User: What surface does this 75-residue minibinder cover on its target, a DUF930 domain-containing protein from Hyphomicrobiales?

Target, possibly a single domain of the protein: MVKPSRMLSERVLDDPRSKNARKELSALAPADQVEQLCNLEAMAQVGAWSKELLPDRVVAYAMADTKMVGNDFSADGAALHSQRVWYQLKFKCELSPDHKKVAAFEFMVGEPIPKEDWGEHSLPDENGSLD

Starting binder: LAEIVRSLKAEFRRLKREREMVKEELARKGEPDEELEREIEELEKKMREIVTRILGYMSRGFSRLSNNIRDIVNQ

Expert: It covers a helical face containing target residues L8, V12, L28, Q36, L40 and A44, a strand from D56 to V59, and the stretch from G119 to D125. The binder's second helix makes most of the contacts, while its first helix reaches the target's acidic D32, E35 and D65. All structures and binding effects here are computed, and none has been tested experimentally.

User: Taking that design as the baseline, predict the outcome of M47→T + T52→V + F62→Y on complex formation.

Expert: Complex formation is predicted to be disfavoured. Binder Y62 keeps the phenylalanine's contacts with target A21, Q36 and L40 and adds M43. Binder T47 hydrogen-bonds to target S122, and V52 rests against target P124. These gains don't explain the setback, though a hydroxyl may be costly in the largely nonpolar surroundings of position 62.

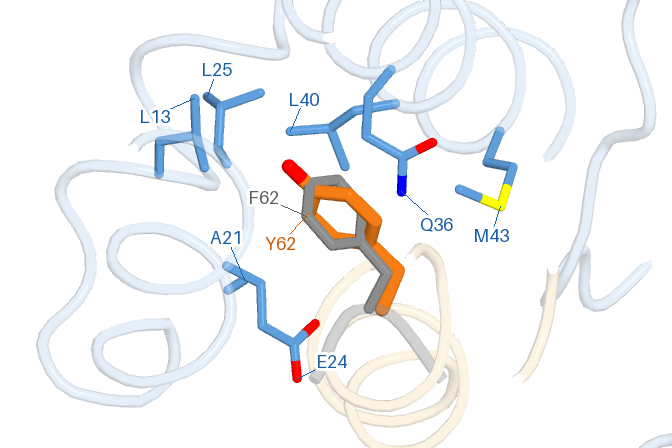
Binder F62→Y beside target A21, Q36, L40 and M43, with the old side chain gray, the new one orange and target residues blue. Here and below, any dashes link polar atoms that lie close in one sampled model; the discussion ignores those that don't recur across predictions.

User: Is the G61→K mutant worth pursuing for binding?

Expert: Not for binding, which is predicted to be unchanged. The glycine's backbone hydrogen bond to target E24 gives way to lysine contacts with target N20 and E24, perhaps an even exchange.

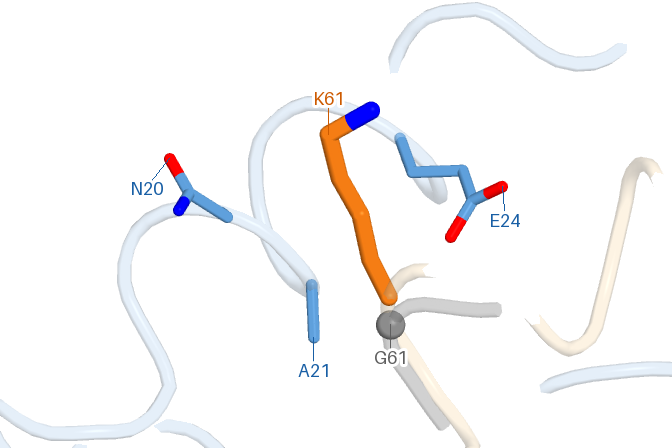
Binder G61→K with target N20, A21 and E24.

User: Is N68→H predicted to strengthen or weaken binding?

Expert: Neither; predicted binding stays about the same. Histidine lies against target R17 just as asparagine does, and the ring finds no new partner.

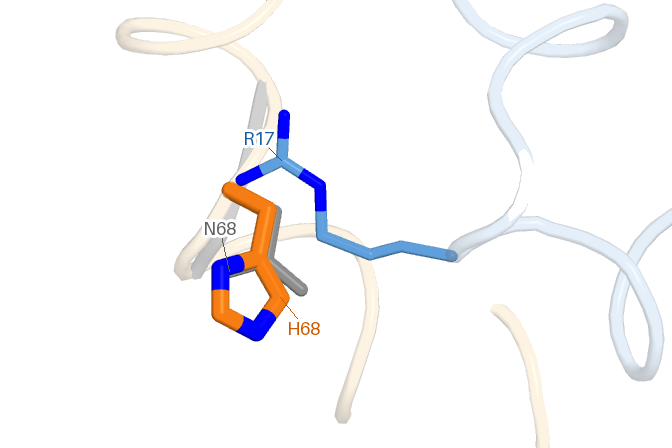
Binder N68→H next to target R17.

User: Predict the outcome of R70→G on complex formation.

Expert: It is predicted to leave complex formation unaffected. The arginine hydrogen-bonds to the backbone of target G47 and L53, whereas glycine makes no lasting contact. Those bonds may barely repay the cost of immobilising a long, well-hydrated side chain.

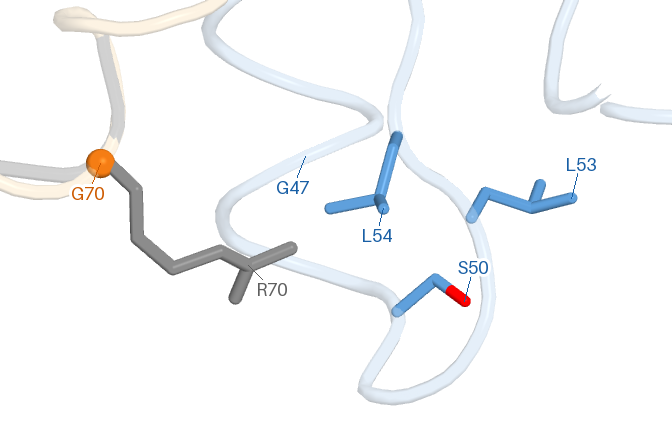
Binder R70→G near target G47, S50, L53 and L54.

User: Is G61→S + F62→L + V73→I worth pursuing?

Expert: Yes, it is predicted to bind better, and it becomes the baseline. Binder S61 keeps the backbone hydrogen bond to target E24, adds a side-chain bond to it, and touches target N20 and A21. Binder L62 stays against target Q36 and L40, exchanging A21 for M43. Binder I73 retains target L8 and R11 and also reaches A44. A closer nonpolar fit and the added hydrogen bond could both help, but no mutation can be credited alone.

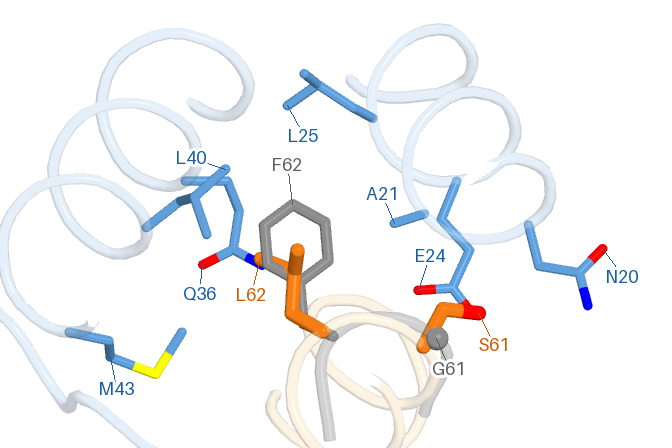
Binder F62→L and G61→S among target N20, A21, E24, Q36, L40 and M43.

User: Should M58→Q strengthen or weaken binding?

Expert: Neither; modelled binding is about level with the new baseline. Like methionine, glutamine touches target L28 and Q36 and bonds to Q36 through its backbone, so this spot seems to accept a polar side chain of similar length.

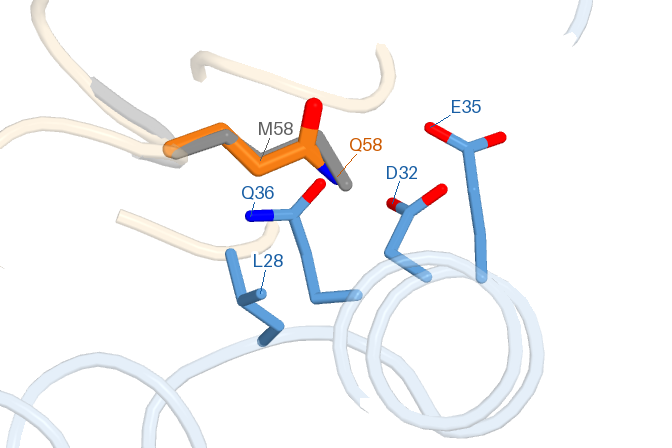
Binder M58→Q with target L28, D32, E35 and Q36.

User: What does L65→F do to complex formation?

Expert: Complex formation is predicted to be disfavoured. The leucine touches target R17 and S18, while the ring contacts target V12, S18, A21 and L40. Meanwhile, binder L62 loses target L40, binder I73 loses target A44, and binder S59 loses its hydrogen bond to target Q36. The larger group probably gains its contacts at its neighbours' expense.

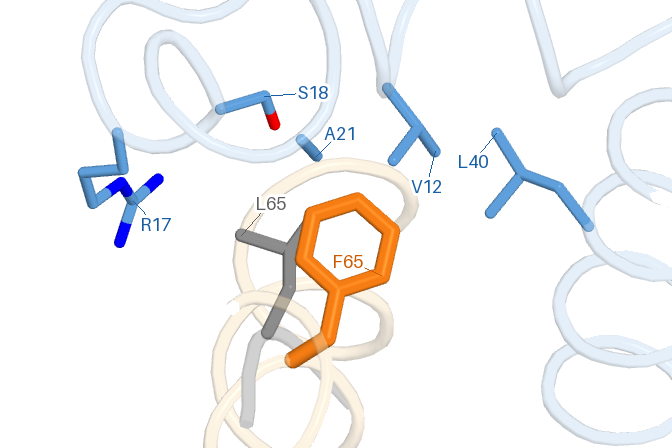
Binder L65→F among target V12, R17, S18, A21 and L40.

User: Is the L1→K + R60→I + I73→E mutant worth pursuing?

Expert: No, it is predicted to bind worse. Binder K1 trades contacts with target A27 and L28 for a salt bridge to E24, and position 60 gives up a marginal contact with that same glutamate. Binder E73 touches target A48 in place of L8, R11 and A44, and binder S59 and S61 lose hydrogen bonds. A charge facing that nonpolar patch is a plausible cause, though it isn't isolated.

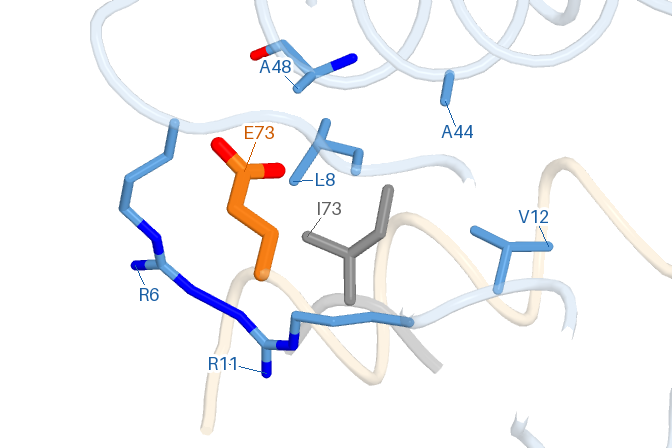
Binder I73→E near target L8, R11, V12, A44 and A48.

User: Is S63→Y predicted to strengthen or weaken binding?

Expert: It is predicted to strengthen it, and Y63 joins the baseline. The serine hydrogen-bonds to the backbone of target D56, whereas tyrosine lies against target D56 and R57. Binder L65 also regains target V12. The ring's broader coverage of the strand presumably outweighs the lost bond.

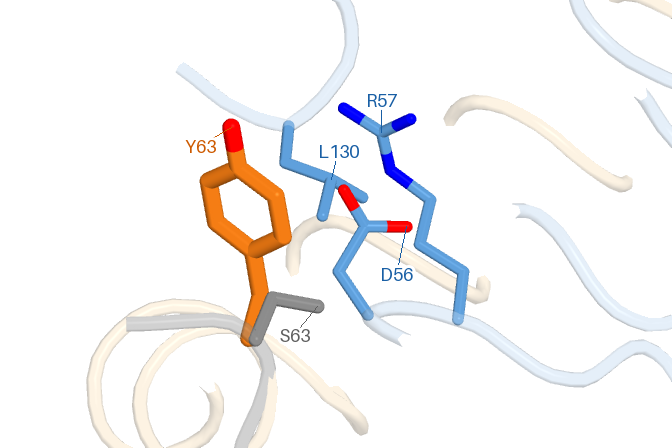
Binder S63→Y beside target D56, R57 and L130.

User: Predict the effect of N68→E on complex formation.

Expert: Complex formation is predicted to be unaffected, so N68 stays. Glutamate keeps the contact with target R17 and adds a salt bridge to it, and binder D71 forms one too. However, binder L65 and I72 lose contact with target V12 and R11, respectively. Those losses, or competition from water, may cancel the benefit of pairing charges.

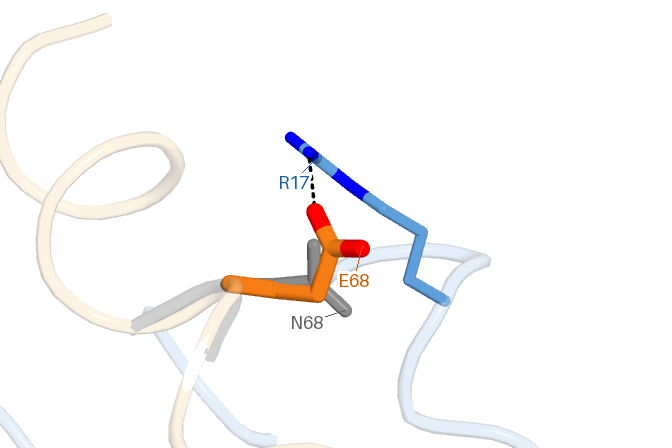
Binder N68→E next to target R17.

User: Is E44→K + S66→G + R70→H worth pursuing?

Expert: No, it is predicted to bind far worse. Binder K44 turns a simple contact with target E120 into a salt bridge. But G66 loses the serine's contact with target D56 and only grazes P55, while binder H70 touches target L54 instead of bonding to the backbone of G47, S50 and L53. This mutant alone can't show which mutation is responsible.

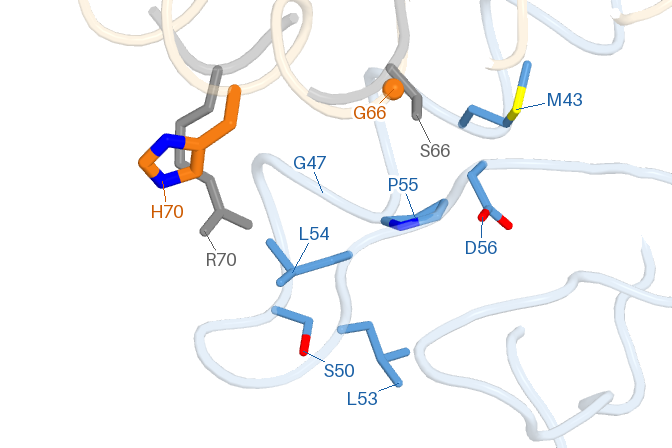
Binder R70→H and S66→G with target G47, S50, L53, L54, P55 and D56.

User: Would E44→K + L55→Q + R70→H strengthen or weaken binding?

Expert: Neither; computed binding stays about the same. Binder Q55 replaces leucine's contacts with target V59, P124 and L130 by a hydrogen bond to the backbone of target V58. Binder K44 only brushes target G119 and E120, and H70 loses the arginine's bonds. Since K44 and H70 are tolerated here, suspicion for the previous result falls on G66.

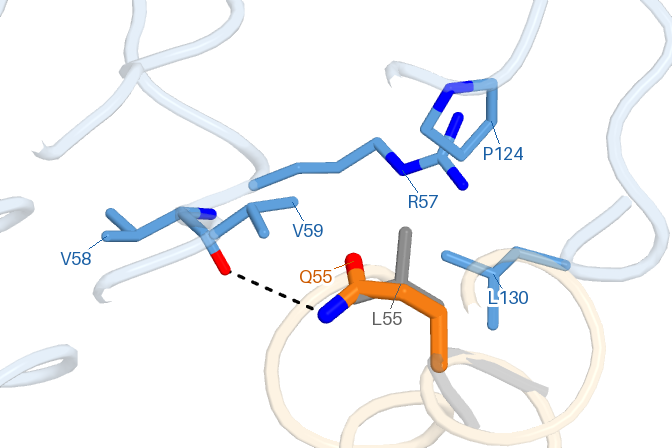
Binder L55→Q among target R57, V58, V59, P124 and L130.

User: How does M58→H + L62→W + R70→T affect complex formation?

Expert: It is predicted to be disfavoured. Binder H58 and W62 both hydrogen-bond to target E24, but binder S61 loses its backbone bond to that residue. Position 58 also loses target D32 and E35, and T70 makes none of the arginine's bonds. Crowding by tryptophan would fit the earlier tyrosine and leucine results at 62, though each came with other mutations.

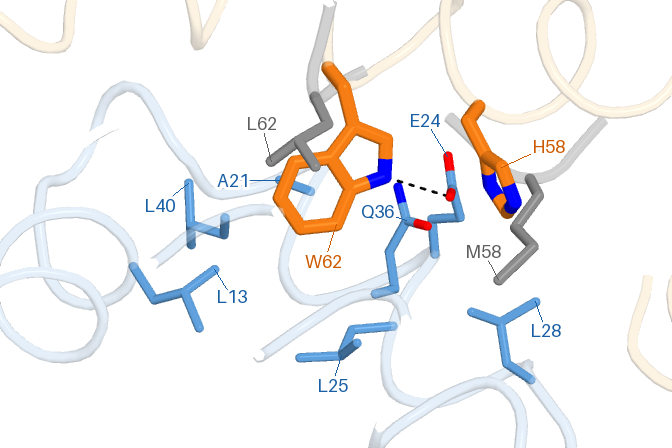
Binder M58→H and L62→W near target E24, L28, Q36 and L40.

User: Is S66→G worth pursuing by itself?

Expert: No, predicted binding is far worse. The contact with target D56 again gives way to a glancing one with P55. Binder M58 loses target D32 and E35, and binder S59 loses its bond to target Q36. This mutation suffices to account for the large drop in the earlier mutant containing it. Glycine may both leave a gap and loosen the helix.

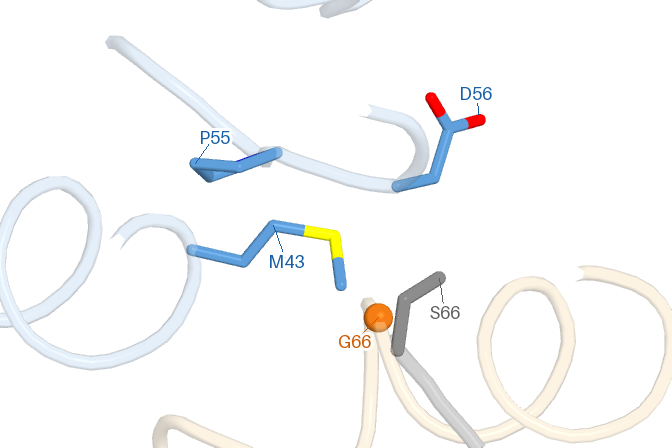
Binder S66→G beside target M43, P55 and D56.

User: Is K23→R expected to strengthen or weaken binding?

Expert: Neither; predicted binding hardly changes. This first-helix lysine has no persistent target contact, and arginine, with the same charge, only just reaches target E120.

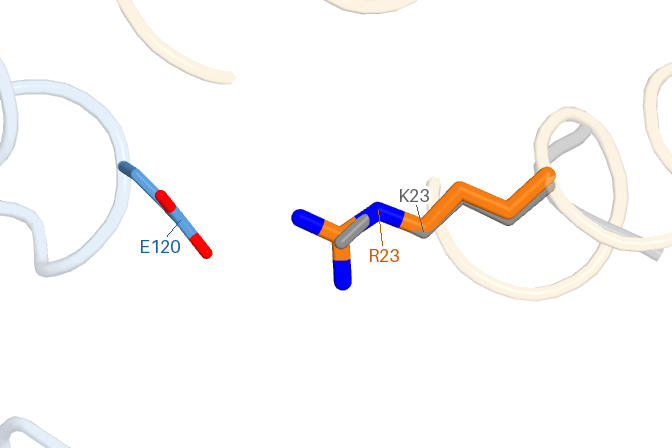
Binder K23→R with target E120.

User: Predict the outcome of R48→K + L55→Q + M58→Q on complex formation.

Expert: Complex formation is predicted to be favoured, and all three enter the baseline. Binder K48 gives up target G119 and a bond to the L123 backbone, but gains target P124 and a salt bridge with D125. Binder Q55 exchanges nonpolar contacts for hydrogen bonds to target R57 and the V58 backbone. Binder Q58 loses target D32 but adds side-chain hydrogen bonds to E35 and Q36. Each glutamine appeared earlier in a neutral mutant, so the gain may come from K48 or from the combination.

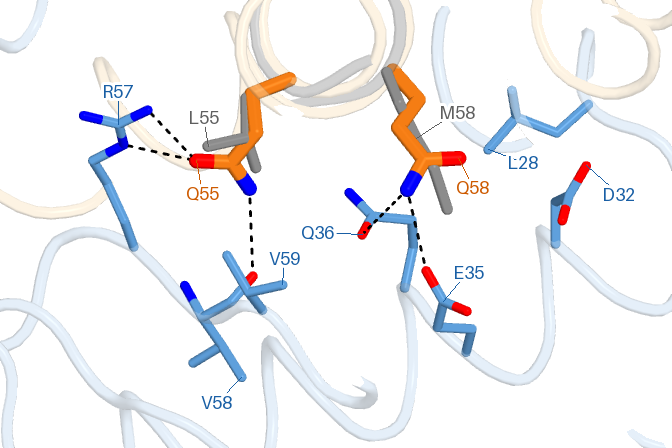
Binder M58→Q and L55→Q with target L28, E35, Q36, R57, V58 and V59.

User: Is Q55→Y + R60→L + I72→W worth pursuing?

Expert: No, it is predicted to bind far worse. In the baseline, binder Q55 bonds to target R57 and V58, binder R60 engages target E24, S129 and L130, and binder I72 sits against target R11, V12 and D15. The mutant can't be placed reliably on the target, so no new contacts explain the result. Added bulk and lost hydrogen bonds are only possibilities.

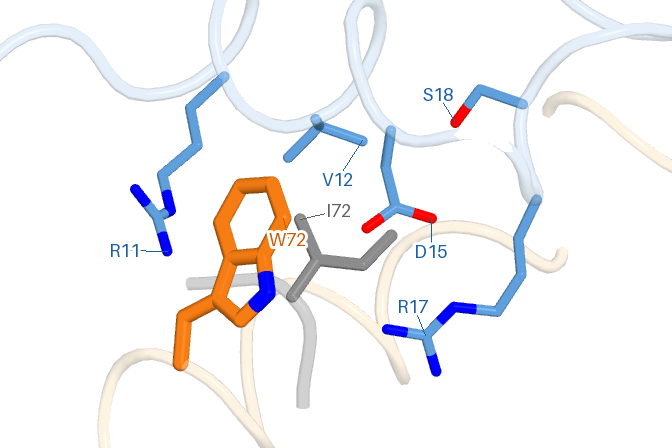
Binder I72→W, laid onto the baseline's pose, near target R11, V12, D15, R17 and S18.

User: Which design is best overall, and what does this target want from a binder?

Expert: The best carries R48→K + L55→Q + M58→Q + G61→S + F62→L + S63→Y + V73→I. It is predicted to bind far better than the start, with a confidently modelled interface.

Its sequence: LAEIVRSLKAEFRRLKREREMVKEELARKGEPDEELEREIEELEKKMKEIVTRIQGYQSRSLYRLSNNIRDIINQ

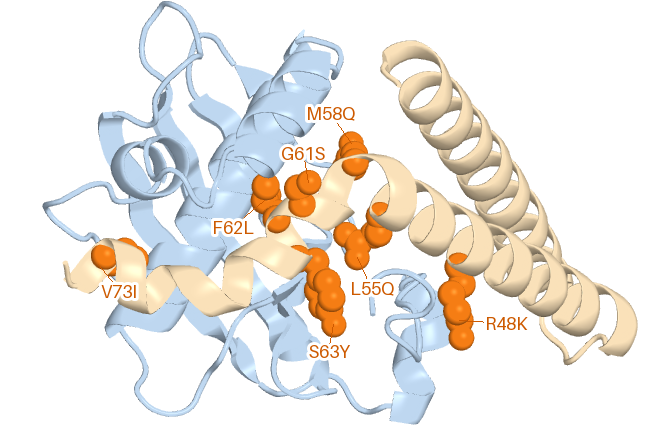
The whole final complex, with the target pale blue, the binder pale orange and side chains that differ from the start as orange spheres.

The predictions favour medium-sized aliphatic side chains at binder positions 62, 65, 69, 72 and 73, covering target L8, V12, L40, M43 and A44. They favour tyrosine at 63 and serine over glycine at 66, both against target D56 and both supported by single mutations.

Polar binder residues complete the interface, with support only from combined mutations: S61 facing target E24, Q58 facing target E35 and Q36, Q55 facing the target strand, and K48 facing target D125. Binder K9 and K16 keep their salt bridges, though neither is varied, and positions 23, 68 and 70 tolerate the single mutations tried.

The predictions argue against glycine at binder position 66 and phenylalanine at 65, and less certainly against large aromatics at 62 or 72 and a negative charge at 73. They favour side chains that fit while leaving their neighbours' contacts in place, since an added contact alone often brings no predicted gain in binding.